The starting design is a helical minibinder of 86 residues, modelled against PurS, a subunit of phosphoribosylformylglycinamidine synthase from Microbacteriaceae. All structures and binding outcomes described here come from computation, and none has been measured.

Target sequence: MPTIVVQVMPKEELLDPQGKAVAGALARLGKSHFGDVRVGKRFEITTDREVSAELMEEVTGIADELLANGVIEDVISISVQGVELTDLEDDDESSIPLDTNEIPLTLPEGD

Starting binder sequence: SEKKREKKLRILLKSLYQDILFFISQIKDDDDEEAEKIKEYYFNQAEDAKYRIINRLKDKDFRRARTVLVFFKVLLLQLEDRVENQ

The predicted pose of the binder on its target:
Amino acid sequence: MPTIVVQVMPKEELLDPQGKAVAGALARLGKSHFGDVRVGKRFEITTDREVSAELMEEVTGIADELLANGVIEDVISISVQGVELTDLEDDDESSIPLDTNEIPLTLPEGD
Amino acid sequence: SEKKREKKLRILLKSLYQDILFFISQIKDDDDEEAEKIKEYYFNQAEDAKYRIINRLKDKDFRRARTVLVFFKVLLLQLEDRVENQ
Repeated sequence: MPTIVVQVMPKEELLDPQGKAVAGALARLGKSHFGDVRVGKRFEITTDREVSAELMEEVTGIADELLANGVIEDVISISVQGVELTDLEDDDESSIPLDTNEIPLTLPEGD
Repeated sequence: SEKKREKKLRILLKSLYQDILFFISQIKDDDDEEAEKIKEYYFNQAEDAKYRIINRLKDKDFRRARTVLVFFKVLLLQLEDRVENQ
């Protein structure tokens, strides 16, 4: 059963009282070399369905409607547990637009 | 920046899509109609996801585009396992 992970943080510009309290406690413990602290939520959602493009978009809707209060919070990430999506370095800046015609058609079948 | 984020997602899409197509082509299917149906299934999943990602990029919805790219990675891992175990 795959687990989908949704992480939510308070909006950057808003007061985060819990984070501020933790930072204050660190300062009182003599650990003032740690600065700002921000506290968020992690949701671990299990499902008996296979991961699909449709499922991931459905979870995005759930995150926006139920898991984050859009007035005070942002959805920071939506991922599948155990699946890491790593950014690639840009070593080719050709001006190829991204639309249906920009990605090559399938390679020949039956190789 | 917005341009940098879009560019990173475009590069990721191209790389994952190319890898997905490569591993689909590596599925052994000599005289096996079920293997050919499996290849078609994976290809259709990749094409549907590709169009979703492209449309989200056109709409500047980079979070949703990246979320569907997570599925691309899942699909690639499944294909790699299949090819390694055939």

Binder helix 3 makes most of the contacts. Its T67, V68, V70, F71, V74 and L77 cover a largely nonpolar target surface that includes V51, A53, M56, I78, V80 and V83, while its R63 and R64 form salt bridges with target D64. From helix 2, R52 and R56 pair with target E57. From helix 1, L12 meets target L85 and L88, and L13 meets target I103. Each variant places replacements in the current lead, initially this design, and is compared with it.

Y51L changes a tyrosine in binder helix 2 that has no lasting contact with the target. The variant will presumably bind on par with the current lead, and is not kept. Leucine finds no partner either, although the binder moves and its R66 loses a hydrogen bond to the backbone of target L85. The position probably tolerates the change because neither side chain engages the target.

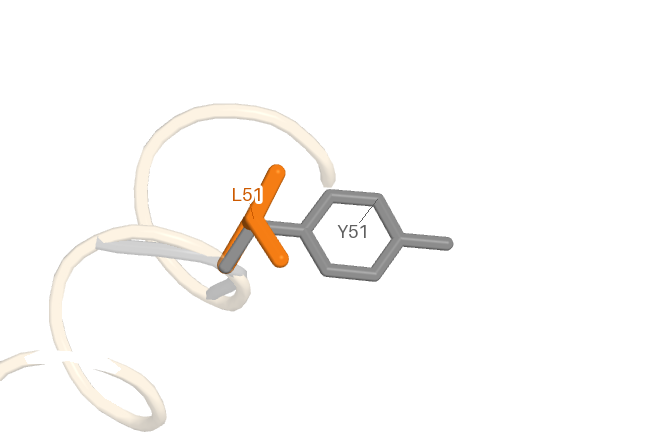
Y51L, with no target residue near enough to draw; close-ups show the old side chain in gray, the new one in orange and target residues in blue. Each close-up shows one of several predicted models, with close polar atoms joined by dashes; the text counts only contacts that most of the models share.

A49G removes a methyl group in helix 2 that only grazes target A53. The modelled interface is plausibly as stable as before, and the lead is unchanged. Glycine remains at the fringe of the same residue, which suggests that the methyl contributes little.

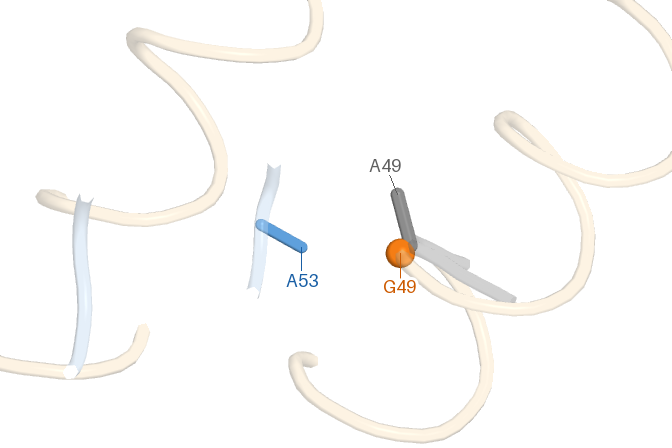
A49G beside target A53.

T67V+V70N alters helix 3, where T67 rests against target M56 and I78, and V70 against target M56, S79 and V80. With this pair, the complex is predicted to form more readily, and the variant becomes the current lead. V67 keeps the threonine's partners, while N70 stays beside target S79 and hydrogen-bonds to the backbone of target V80 and V83. The binder resettles, bringing its Y17 to target P104 and its L21 to target P108. Trading a hydroxyl for a methyl may suit the nonpolar patch, and an amide can satisfy exposed backbone groups, but neither replacement can be credited alone.

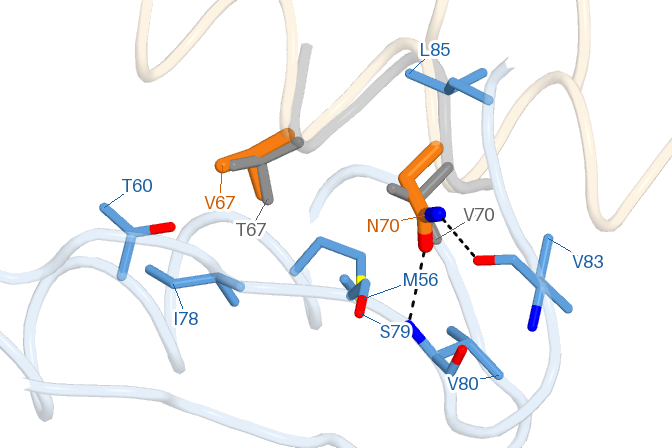
T67V+V70N among target M56, I78, S79, V80 and V83.

K8R replaces a helix 1 lysine that has no regular target partner. Relative to the current lead, predicted binding is essentially unchanged, so lysine stays. The arginine forms a salt bridge with target D90, but binder L13 and L21 lose their contacts with target I103 and P108. These losses may offset the gain, and an exposed salt bridge is often worth little because water competes for both charges.

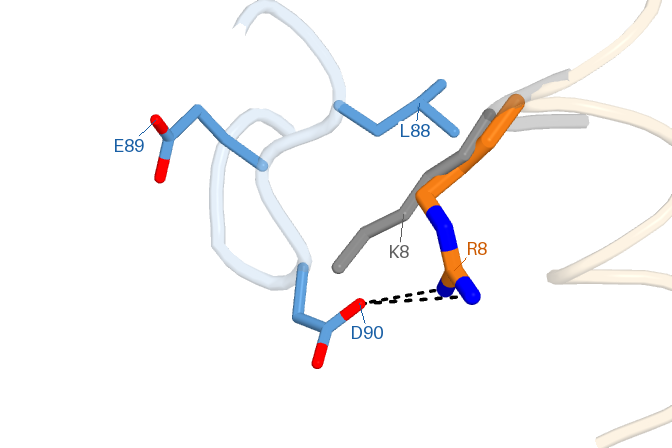
K8R near target L88, E89 and D90.

K50R+R56L acts on helix 2, where K50 lies against target I103 and R56 pairs with target E57. This variant is expected to bind more weakly than the current lead and is set aside. R50 now meets target L105, L56 has no stable contact, and binder Y41 loses its hydrogen bond to target E50. Removing a positive charge beside E57 is a reasonable explanation, though K50R may share the cost.

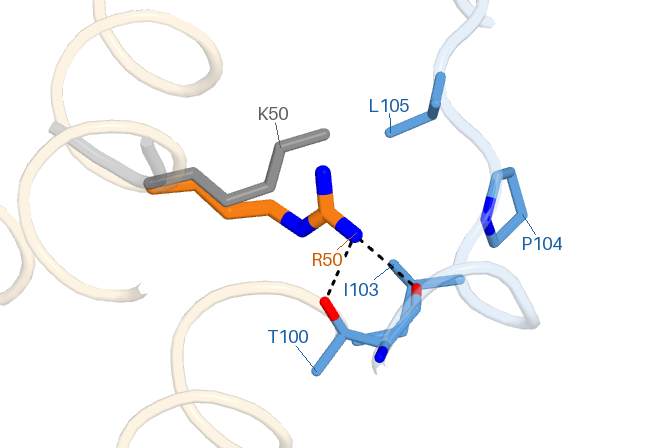
The K50R replacement with target T100, I103, P104 and L105.

R52Y replaces a helix 2 arginine that touches target A53 and E54 and forms a salt bridge with target E57. The modelled interface is plausibly much less stable, and arginine is retained. Tyrosine leans against E57 but cannot balance its charge. The binder is displaced, parting its Y17 from target P104 and its Y41 from target E50. This acidic stretch of the target helix appears to need a long, positively charged partner.

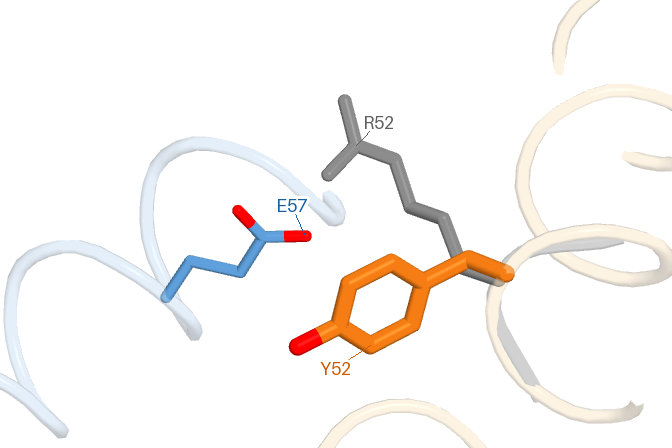
R52Y next to target E57.

R64M changes a helix 3 arginine that contacts target T60 and pairs with target D64. The complex is predicted to form about as readily as before, and the lead stands. Methionine gives up the salt bridge but lies along target E57 and T60. Its nonpolar contacts may compensate, so charge seems less important here than at binder position 52.

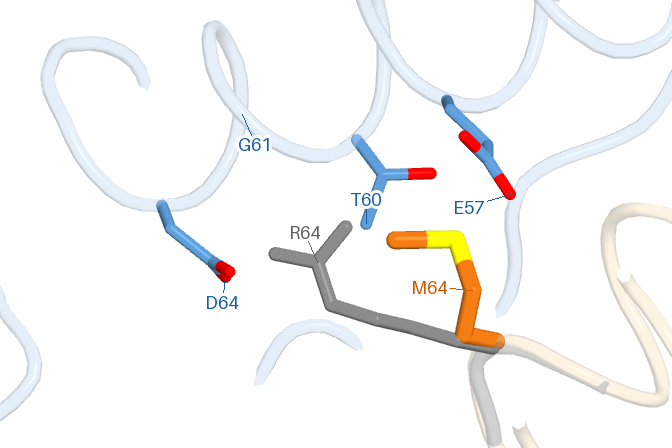
R64M with target E57, T60, G61 and D64.

F71L reduces the helix 3 side chain that sits against target V51, S52 and A53. Computed binding deteriorates sharply relative to the current lead, which keeps its phenylalanine. Leucine reaches the same residues, yet the binder changes position, and its I11 and L12 come away from target L88 and L85. The broad, flat ring probably fills this site in a way that a smaller, branched side chain cannot.

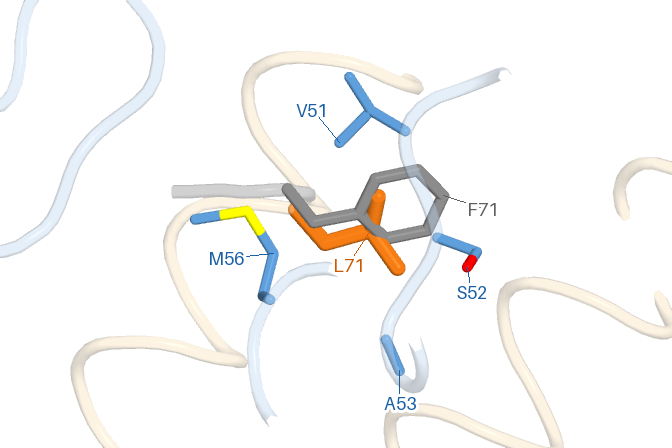
F71L against target V51, S52, A53 and M56.

L12I+I54A changes L12 in helix 1, which touches target L85, and I54 in helix 2, which touches target T100. The variant will presumably bind far more weakly than the current lead, and is dropped. I12 meets target L88 instead, A54 has no lasting contact, and in the altered arrangement binder L13 and Y17 both leave target I103. Lost nonpolar bulk and different branching could each loosen the hold on the target's long C-terminal stretch, and their effects cannot be separated.

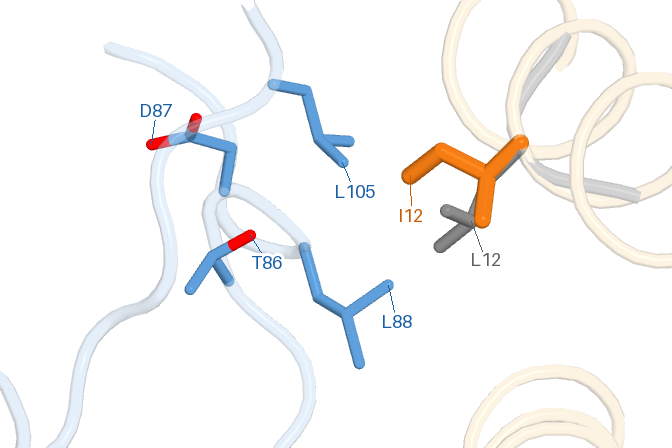
The L12I replacement near target T86, D87, L88 and L105.

Q45M+R63F replaces a helix 2 glutamine that just brushes target S52 and a helix 3 arginine paired with target D64. The modelled interface is plausibly more stable, and this variant becomes the current lead. F63 spreads across target V75, I76, S77 and I78, while M45 only skims target E50 and V51. As the binder adjusts, its K8 pairs with target D90 and its Y17 leaves target I103 and P104. Covering a largely nonpolar strand with an aromatic ring is the likelier source of the gain, although R63F is not tested alone.

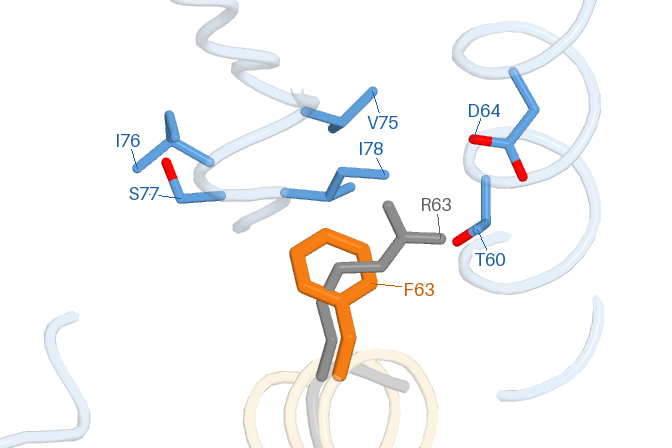
The R63F replacement with target D64 and the strand from V75 to I78.

Y41H+A49I alters helix 2, where Y41 hydrogen-bonds to target E50 and A49 lies at the edge of target A53. The complex is predicted to form much less readily, so the pair is discarded. Neither new residue holds a target contact, and the binder moves, separating its V68 from target A53. Histidine may be too short to reach E50, or isoleucine too bulky for a position where alanine and glycine are both tolerated.

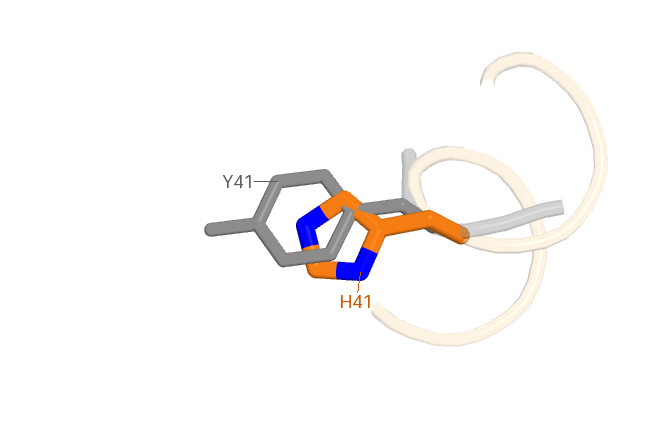
The Y41H replacement, with no target residue within drawing range.

V67I adds a carbon to the helix 3 valine lodged against target M56 and I78. Relative to the current lead, predicted binding worsens, and valine stays. Isoleucine keeps both partners, but the binder is repositioned, with its F63 losing target I78 and its K8 losing target D90. The space probably fits a side chain the size of threonine or valine, with anything larger pushing the helix out of place.

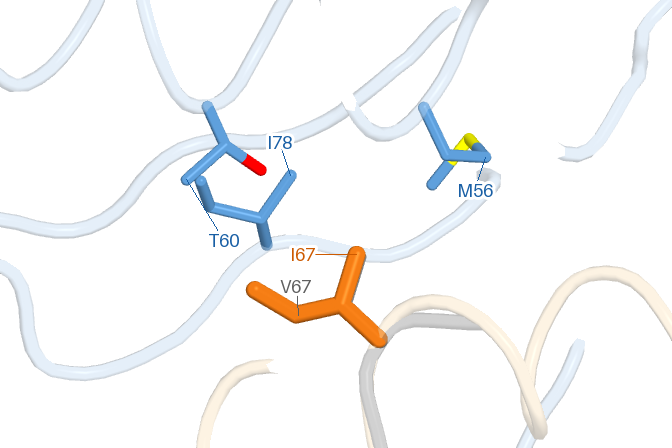
V67I beside target M56, T60 and I78.

L12E+V67L changes L12, which has no persistent target contact in this lead, together with the same valine against target M56 and I78. The variant is expected to bind far more weakly than the current lead and is not carried forward. The model cannot place the binder reliably, so no new contacts can be assigned. Crowding at position 67 would agree with V67I, but a negative charge near the target's acidic loop could also be responsible.

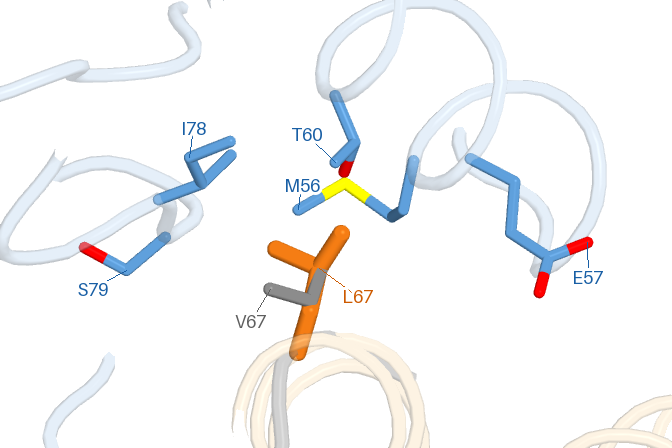
The V67L replacement overlaid on the lead's complex, with target M56, E57, T60, I78 and S79.

Y42K replaces a helix 2 tyrosine that makes no sustained contact with the target. The modelled interface is plausibly more stable, and the variant takes over as the current lead. K42 forms a salt bridge with target E50, already the partner of binder Y41. Binder L12, F43 and M45 also gain contacts with target L88, L107 and S52, respectively. The lysine likely helps by supplying a complementary charge without sacrificing an existing interaction.

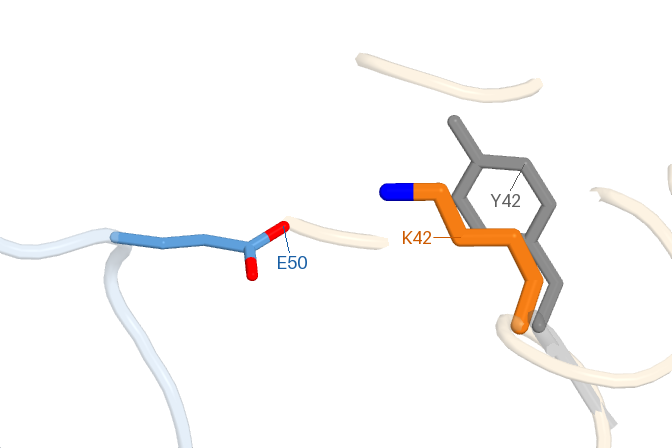
Y42K with target E50.

F43Y adds a hydroxyl to the helix 2 ring that touches target L107. The complex is predicted to form as readily as before, and phenylalanine is kept. The binder moves and the tyrosine has no regular partner, suggesting that the contact with L107 carries little weight.

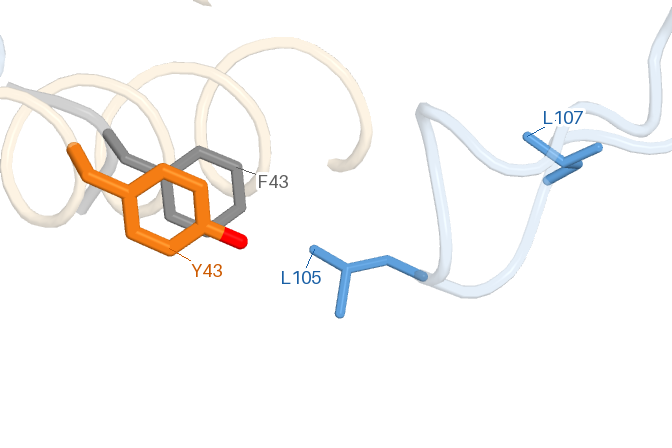
F43Y near target L105 and L107.

E36I replaces a helix 2 glutamate with no enduring target contact. Computed binding holds level with the current lead, which remains in place. Isoleucine likewise stays unengaged, while binder N70 exchanges its hydrogen bond to the backbone of target I78 for bonds to target V80 and V83. Nothing at position 36 directly explains that rearrangement.

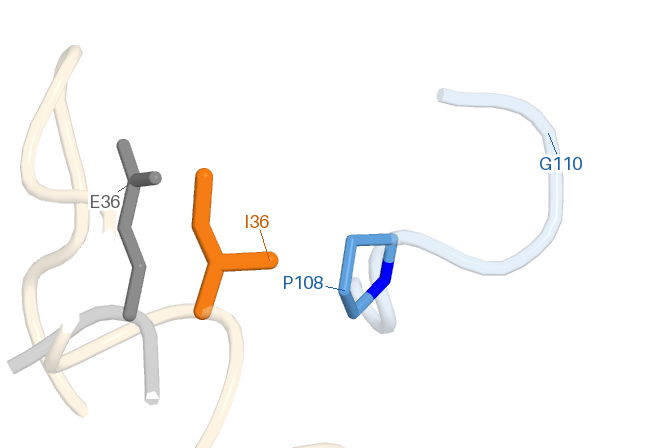
E36I near target P108 and G110.

The best design overall carries Y42K+Q45M+R63F+T67V+V70N. It is predicted to bind far better than the starting design, and its interface is modelled with confidence.

Final binder sequence: SEKKREKKLRILLKSLYQDILFFISQIKDDDDEEAEKIKEYKFNMAEDAKYRIINRLKDKDFFRARVVLNFFKVLLLQLEDRVENQ

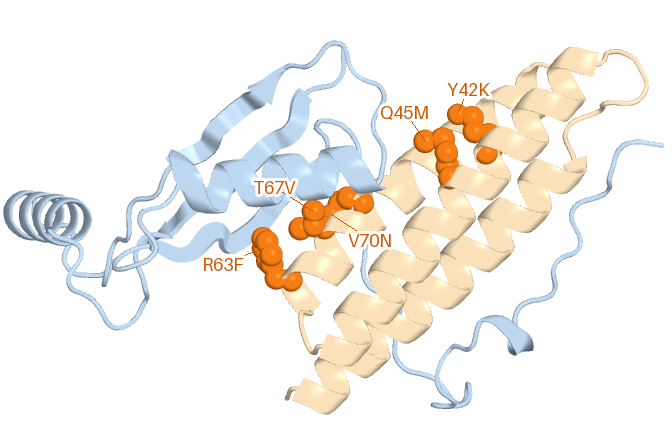
The final complex, with the target in pale blue, the binder in pale orange and side chains that differ from the start as orange spheres.

For this target, the predictions favor a closely fitted, mostly nonpolar helix 3. Binder position 71 prefers phenylalanine to leucine against target V51, S52 and A53, and position 67 suits a compact valine against target M56 and I78. Phenylalanine at 63, over target V75 to I78, and asparagine at 70, bonding to the target backbone, are also favored, though each is supported only as part of a pair. Binder V68, V74 and L77 complete this face but are untested.

Along helix 2, the predictions favor positive charges facing the target's glutamates: R52, and probably R56, at target E57, and K42 at target E50. Binder Y41, L12 and I54 are prudent to keep, since paired replacements that include them fare poorly. Binder positions 8, 36, 43, 51 and 64 tolerate the replacements tried, without predicted gain. The changes to avoid are removing the charge at 52, shrinking the ring at 71 and enlarging the side chain at 67.